Editing a minibinder against a bacterial response regulatory domain

The starting design is an 89-residue minibinder that lays one of its strands alongside a strand of its target, a bacterial response regulatory domain-containing protein.

Target sequence: MIQKEKPLILIVDDAPVALKMAAEILGGEYRLALAESGAAALHFVTERHPDLILLDIIMPDLDGFAICKKLKESSETADIPVIFLTGRAESSDITRSYDLGGADYLAKPFNAAEMRVKVRTHIELALLKKVTGQ

Starting design: EEEVAIYFLSGDIEIIKEYPVEEAKKILKNYSDEEIRKSIRKYYREYIKPDYDYTEEEIEKKTDEDFKETEEFLETGKIPKLIIVEDKR

Backbone model:
Amino acid sequence: MIQKEKPLILIVDDAPVALKMAAEILGGEYRLALAESGAAALHFVTERHPDLILLDIIMPDLDGFAICKKLKESSETADIPVIFLTGRAESSDITRSYDLGGADYLAKPFNAAEMRVKVRTHIELALLKKVTGQ
Amino acid sequence: EEEVAIYFLSGDIEIIKEYPVEEAKKILKNYSDEEIRKSIRKYYREYIKPDYDYTEEEIEKKTDEDFKETEEFLETGKIPKLIIVEDKR
């Protein structure tokens, strides 16, 4: 079955358990690409254009804030909503997420209902902006 | 340290990982030419076509081009744009 109209979500996390859990929550409703490092994520966005990115903050190669900054610096990727994944919902990390242009955040361990709602909301908002700005 | 992106096709999900050149070559030894070509065709038919509306002719052309890049990588070490395989786990 071709799922031509399903949005594409890129999930970026170096922890396999986190990728598996997010895939279990979002699978079926969305097409999923799973990147196991910041470098893999940056490669993917040069080849594809996801509709939303779930982006872990703490990774060994590049932190999620650095990746988001790179994404927001390019006109080709700046419009993609980024939801940060965080192990700690510290106020400084939350503030920095929004200052760098992140659309939202999700705390680990993931709440399935919260993830689904936030993902749907930001994809729908991005689509609305595209439709009304054309 | 040069790294190679490998896209693993796993059902309706794709998994992207980067490897040093020699590790990428080692991984590719687990796949026949036919398996790699089938994986590239599946990538364009199932993962790319929903977004970009390629014809079957265009898919075959892109499959041939990407496979040639993968062959060149195995022969010379020239870093390909990407490598595509089915996940065998």

Every structure and every effect on binding here is a computed estimate, presumably reasonable but not measured.

In the binder's second strand, Glu14 and Ile16 form backbone hydrogen bonds along target Leu32, Leu34 and Glu36. From the first strand, binder Ala5 and Tyr7 meet the target helix carrying His43, Phe44 and Glu47, as do binder Lys81 and Leu82 from a loop. The binder's second helix reaches target Arg31 and Arg48.

Each variant edits the working design, meaning the best binder so far, and is compared with it. Residues belong to the binder unless marked as the target's.

1. Q: What does Y43F/D51N do in the second helix? A: The variant ranks far worse. Tyr43, which only grazed target Arg48, loses its hydroxyl, and Asp51 loses the charge behind its salt bridge to target Arg31. The calculation cannot place this binder reliably, so its new contacts are unknown and neither edit can be singled out.

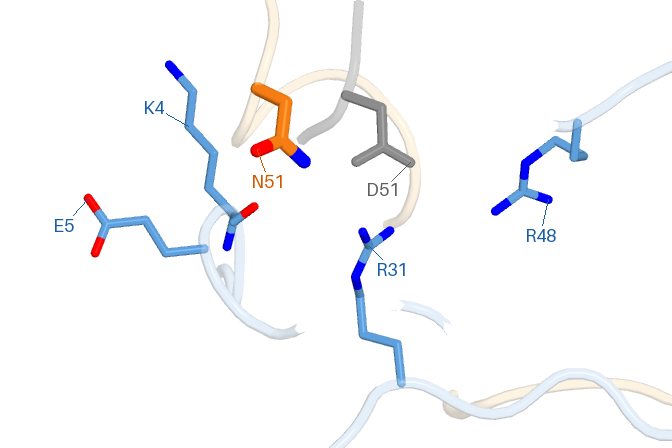
D51N, with the variant laid onto the earlier pose near target Lys4, Glu5, Arg31 and Arg48, shows the old side chain in gray, the new in orange and target residues in blue. Throughout, dashed lines are the polar contacts of just the one model drawn; a bond that most other predictions lack is treated as absent in the text.

2. Q: How does Y7K/P50K fare? A: Predicted binding is weaker. Tyr7 hydrogen-bonded to target His43 and rested against target His43 and Phe44. Lys7 still touches the phenylalanine and pairs with target Glu47, but leaves the histidine and sits near the like charge of target Arg48. Lys81 loses its own bridge to that glutamate, while Lys50 meets target Glu5 and Arg31. The new contacts apparently fail to cover the losses.

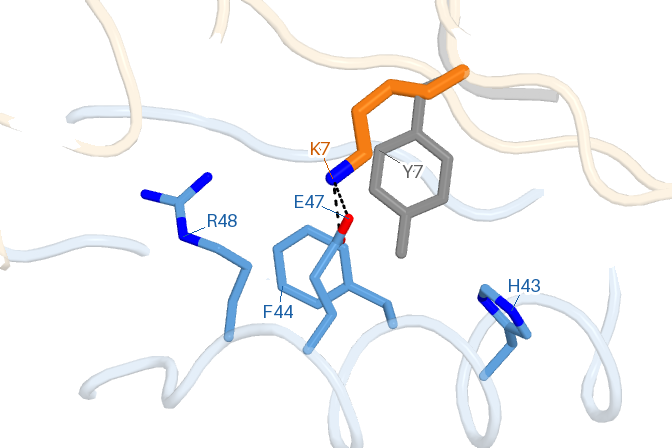
Y7K is shown with target His43, Phe44, Glu47 and Arg48.

3. Q: What about K81R/L82I in the loop? A: The modelled interface improves, and this becomes the working design. Arg81 preserves the lysine's backbone hydrogen bond to target His43 and salt bridge to target Glu47. Ile82 touches both residues, where leucine reached only the glutamate. A closer fit against the helix may be the reason, though the edits share the credit.

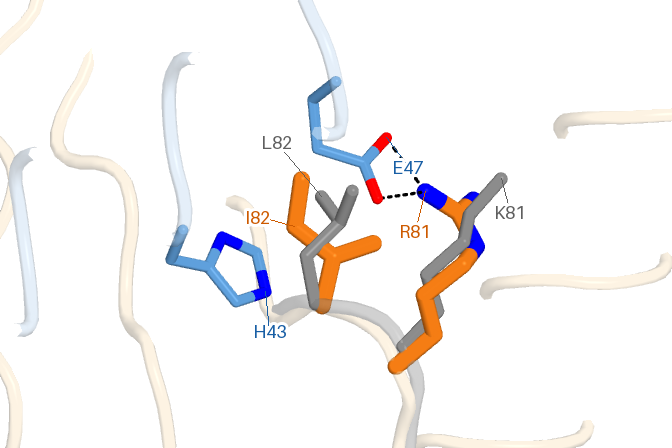
K81R/L82I appears beside target His43 and Glu47.

4. Q: What follows from Y7H/E14D? A: This is a far poorer predicted binder. His7 holds on to target His43 but not Phe44. Asp14 keeps the strand pairing, yet loses glutamate's contact with target Phe44 and its bridge to target Arg48. The loop also lets go of target His43. Both new side chains are smaller, which suggests that reach matters here.

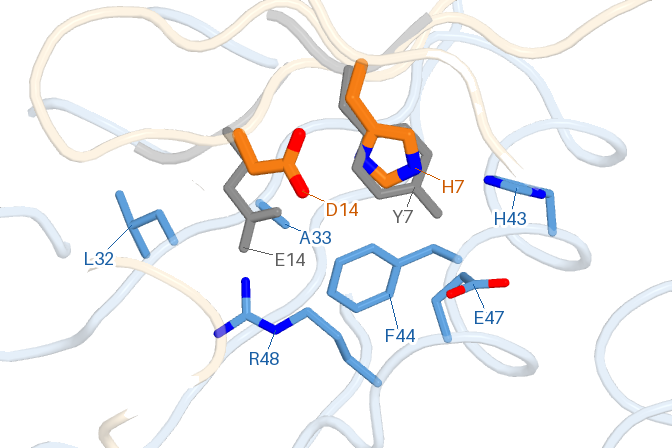
Y7H/E14D is drawn with target Leu32, Ala33, His43, Phe44, Glu47 and Arg48.

5. Q: Does D51E change anything? A: The ranking stays about the same. The longer Glu51 retains aspartate's salt bridge to target Arg31 and adds another to target Arg48. Surface charge pairs compete with water, which may be why the addition brings no clear gain. Asp51 stays.

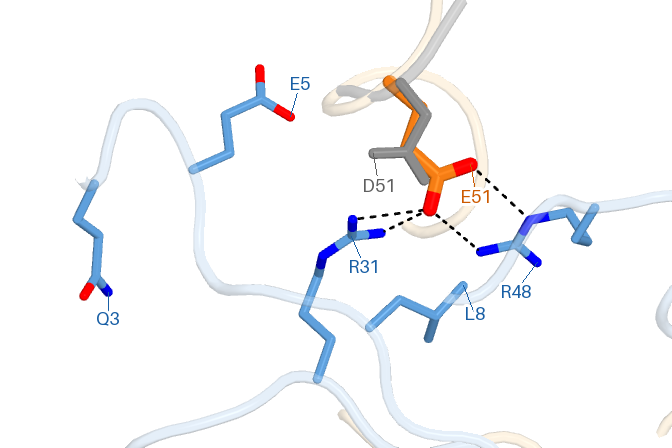
D51E is shown among target Gln3, Glu5, Leu8, Arg31 and Arg48.

6. Q: How does R81N compare? A: It is disfavored by the calculation. Asn81 maintains the backbone hydrogen bond to target His43, but offers target Glu47 only a hydrogen bond, where arginine lay against it and formed a salt bridge. A short, neutral amide seems a weaker partner for this acid.

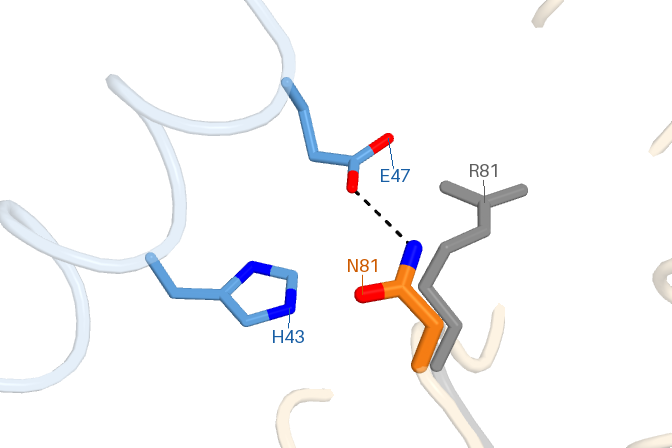
R81N is pictured with target His43 and Glu47.

7. Q: What happens with K17H/Y47R? A: Predicted binding is essentially unchanged, and neither edit is kept. His17 remains against target Glu36, trading a salt bridge for a hydrogen bond. Arg47 makes the same backbone hydrogen bond to target Arg48 as Tyr47, which may explain why such a different side chain is tolerated.

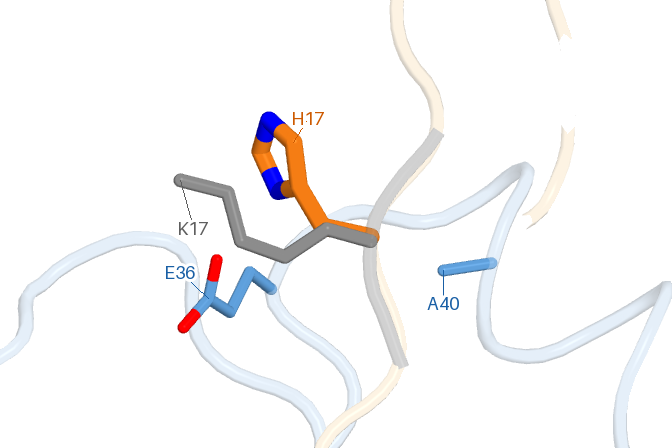
K17H appears with target Glu36 and Ala40.

8. Q: Where does Y43K/Y47A land? A: The modelled interface deteriorates sharply. Tyr43 only brushed the target and Tyr47 made a backbone bond to target Arg48, but neither replacement holds any lasting contact. Ile48 also leaves target Arg48, Asp51 loses target Arg31, and Ile82 loses target His43. Bulk at one or both edited positions may help seat the second helix.

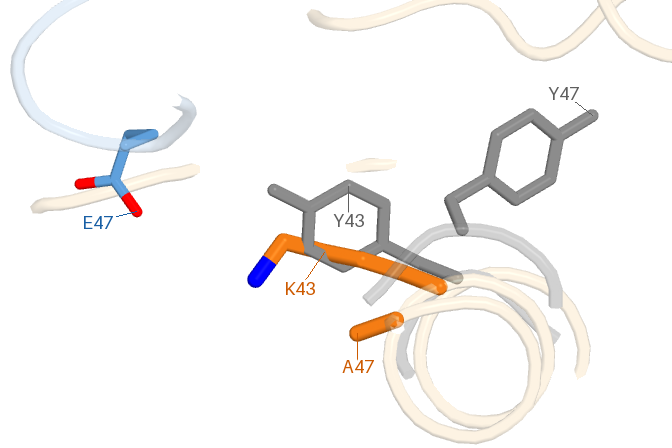
Y43K/Y47A is shown near target Glu47, with the old binder laid onto the new pose.

9. Q: What is the effect of R81P? A: The variant ranks worse. The backbone hydrogen bond to target His43 survives, but proline has none of arginine's contacts with target Glu47, and Ile82 slips off the histidine. As with asparagine, the missing charge pair is a likely cost, and proline's rigid ring may also constrain the loop.

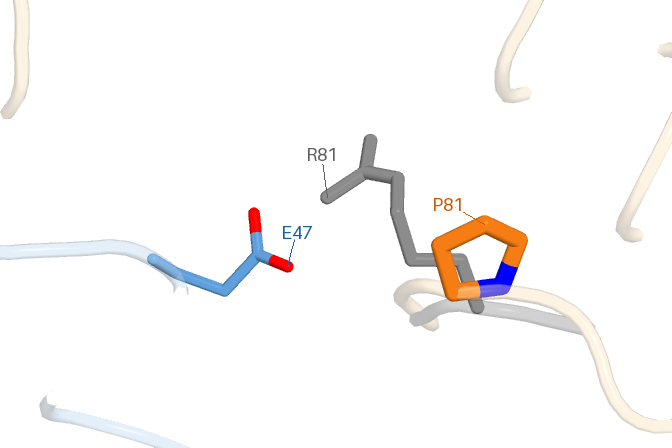
R81P is drawn beside target Glu47.

10. Q: And the charge reversal K38E? A: The calculation has no clear preference, so Lys38 remains. Neither lysine nor glutamate at this second-helix position engages the target consistently, which probably explains the indifference to charge. A new contact between Pro50 and target Arg31 makes no evident difference.

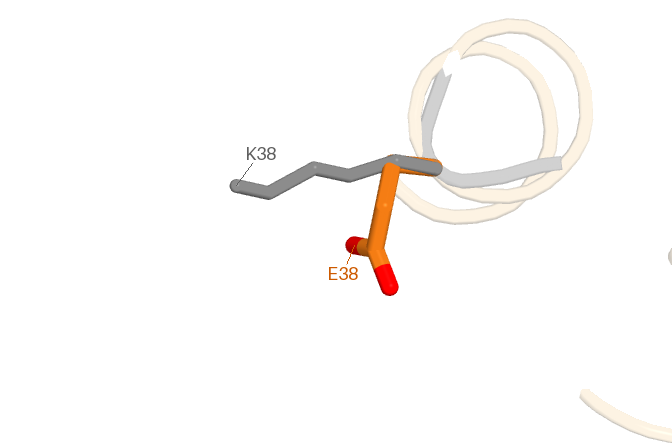
K38E is shown with no target residue close enough to draw.

11. Q: How does E14L do in the second strand? A: It makes a poorer predicted binder. Leu14 preserves the backbone bonds and the contact with target Ala33, but gives up target Phe44 and the bridge to target Arg48. Ile15 also loses touch with target Leu34. Asp51 picks up a bridge to the arginine, apparently without replacing what glutamate supplied.

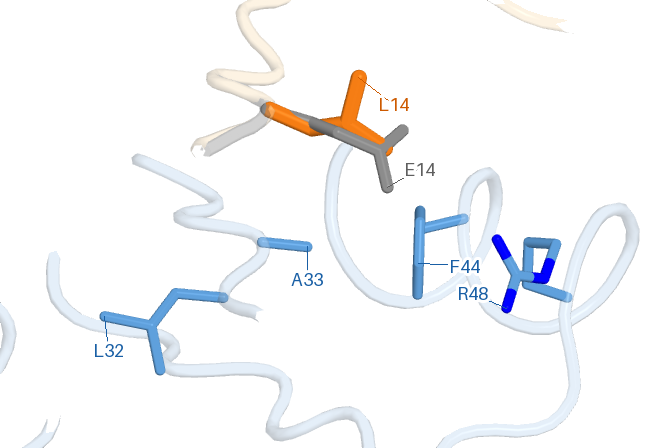
E14L is pictured with target Leu32, Ala33, Phe44 and Arg48.

12. Q: What does the combination E14L/P50Q give? A: Weaker predicted binding. Leu14 again pairs with the target strand while missing target Phe44 and Arg48. Pro50 lay against target Glu5, whereas Gln50 merely skims target Arg48, and Ile82 parts from target His43. Since E14L is disfavored alone, it could account for this result.

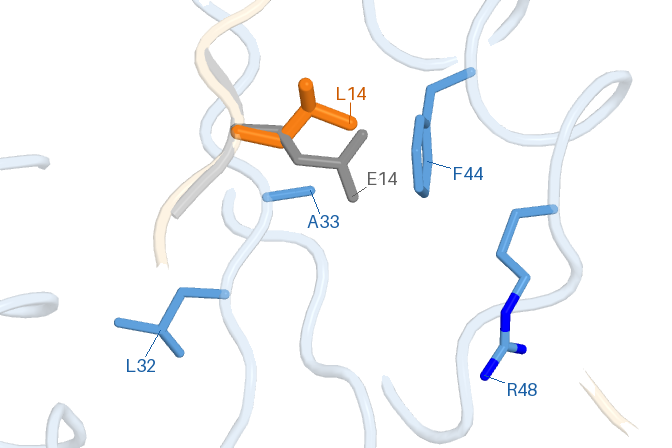
The E14L edit of this variant appears with target Leu32, Ala33, Phe44 and Arg48.

13. Q: What comes of Y7N? A: The modelled interface deteriorates. Asn7 finds no stable partner, so tyrosine's hydrogen bond to target His43 and its packing against target His43 and Phe44 disappear. Ile82 loses the histidine too. This isolated edit suggests that a small polar group cannot stand in for a ring spanning both residues.

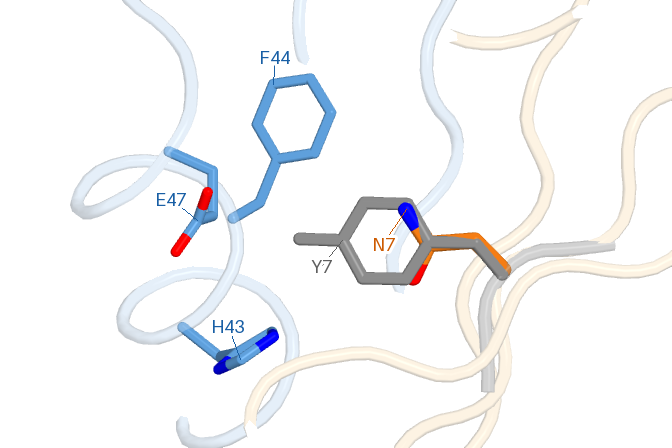
Y7N is shown with target His43, Phe44 and Glu47.

14. Q: How does K17H behave on its own? A: It ranks about level with the working design and is not adopted. His17 again touches target Glu36 and hydrogen-bonds to it in place of lysine's salt bridge. A polar partner appears sufficient here, and the matching result for K17H/Y47R implies that Y47R is roughly neutral too.

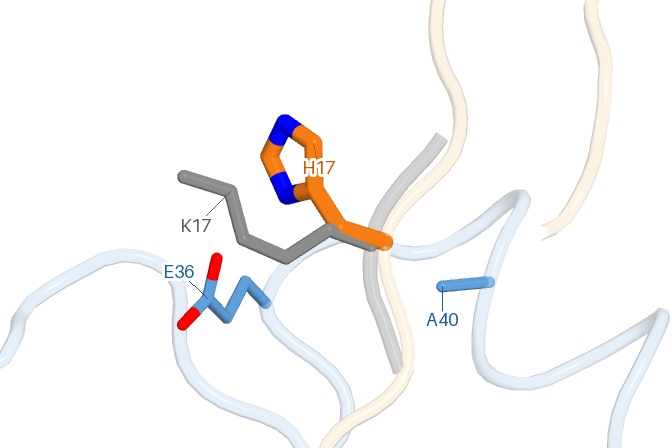
K17H is drawn near target Glu36 and Ala40.

15. Q: What does A5L/K17L bring? A: The calculation disfavors it. Leu5 adds target Ala40 to alanine's contact with target His43, while Leu17 touches target Glu36 without pairing with its charge. Ile16 loses its backbone bond to that glutamate, and Glu18 leaves target Ala39 and Ala40 for a hydrogen bond to target Ser37. This end of the strand seems to shift, and either edit could be responsible.

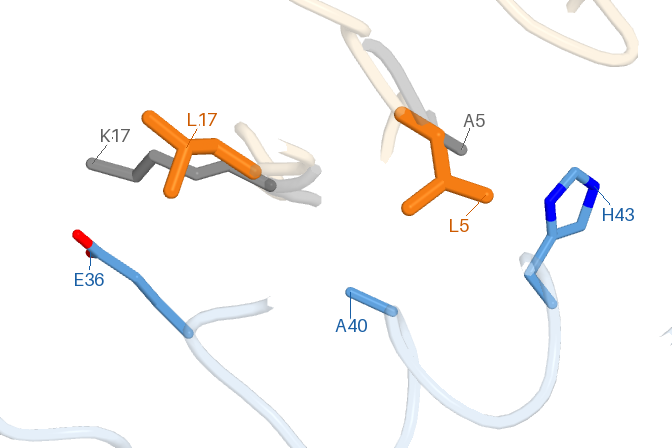
A5L/K17L appears with target Glu36, Ala40 and His43.

16. Q: How does E18M turn out? A: Predicted binding is stronger, and the edit joins the working design. Met18 lies against target Ala39 and Ala40, just as glutamate did. Their methyl groups offer nothing to a charge, so a flexible, nonpolar side chain plausibly suits them better. Elsewhere, Asp51 gains a salt bridge to target Lys4, which may contribute.

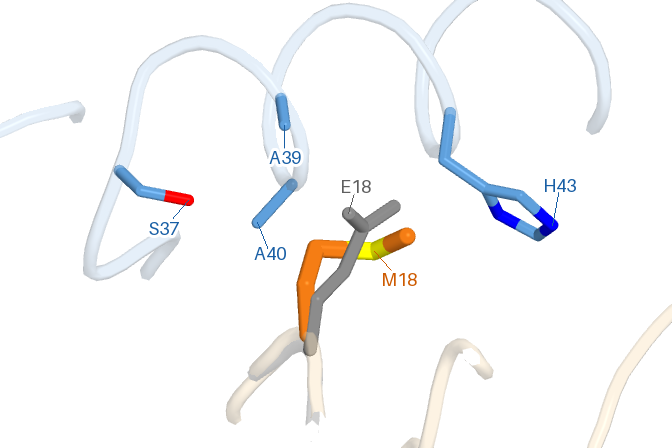
E18M is pictured with target Ser37, Ala39, Ala40 and His43.

17. Q: What results from Y7K/R81E? A: The pair ranks worse. Lys7 gives up tyrosine's hold on target His43 and Phe44, bridging to target Glu47 while sitting close to positive target Arg48. Glu81 keeps the backbone bond but loses arginine's contacts with target Glu47, and Asp51 swaps target Lys4 for target Arg48. Relocating the bridge to position 7 apparently does not make up for the losses.

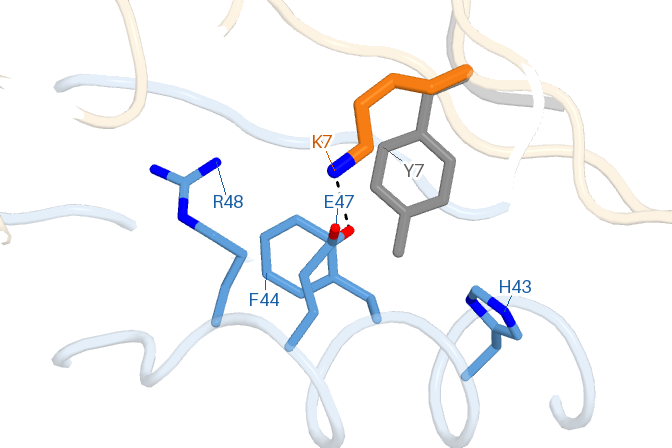
The Y7K edit of this variant is shown with target His43, Phe44, Glu47 and Arg48.

18. Q: What about I48V/Y52V? A: The modelled interface is about as good as before, and the working design stands. Val48 touches target Arg48 as isoleucine did, while Val52 drops tyrosine's glancing contacts with target Glu47, Arg48 and His49. Tyr43 gains a hydrogen bond to target Arg48, and Ile82 a contact with target Glu47. The trimmed bulk seems dispensable.

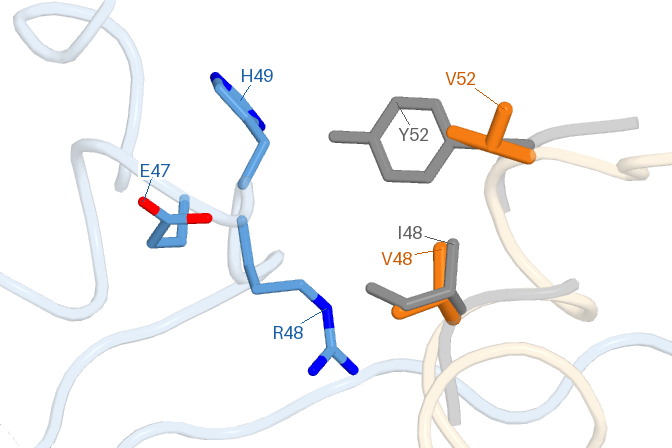
I48V/Y52V is drawn with target Glu47, Arg48 and His49.

The best design overall carries E18M/K81R/L82I. It ranks far better than the start, and its interface is predicted with confidence.

Final design: EEEVAIYFLSGDIEIIKMYPVEEAKKILKNYSDEEIRKSIRKYYREYIKPDYDYTEEEIEKKTDEDFKETEEFLETGKIPRIIIVEDKR

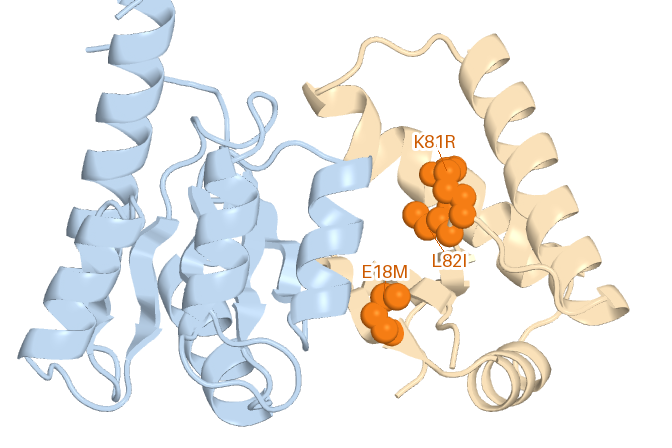
The whole final complex shows the target in pale blue and the binder in pale orange, with the E18M/K81R/L82I side chains as orange spheres.

Against this target, the predictions favor a binder strand paired through the backbone at positions 14 and 16, with isoleucines at 13, 15 and 16 covering nearby nonpolar side chains. Glutamate is preferred at 14, where it reaches target Phe44 and Arg48, and tyrosine at 7, where it spans target His43 and Phe44. Position 17 accepts lysine or histidine opposite target Glu36, while nonpolar methionine at 18 suits target Ala39 and Ala40. In the loop, the favored pair is Arg81, facing target Glu47, and Ile82, against target His43. Either acid at 51 serves target Arg31.

The calculations argue against asparagine at 7, leucine at 14, and replacing the positive side chain at 81 with asparagine or proline. With less certainty, because the edits come in pairs, they also discourage lysine or histidine at 7, aspartate at 14, glutamate at 81, leucines at 5 and 17 together, and the second-helix combinations Y43F/D51N and Y43K/Y47A.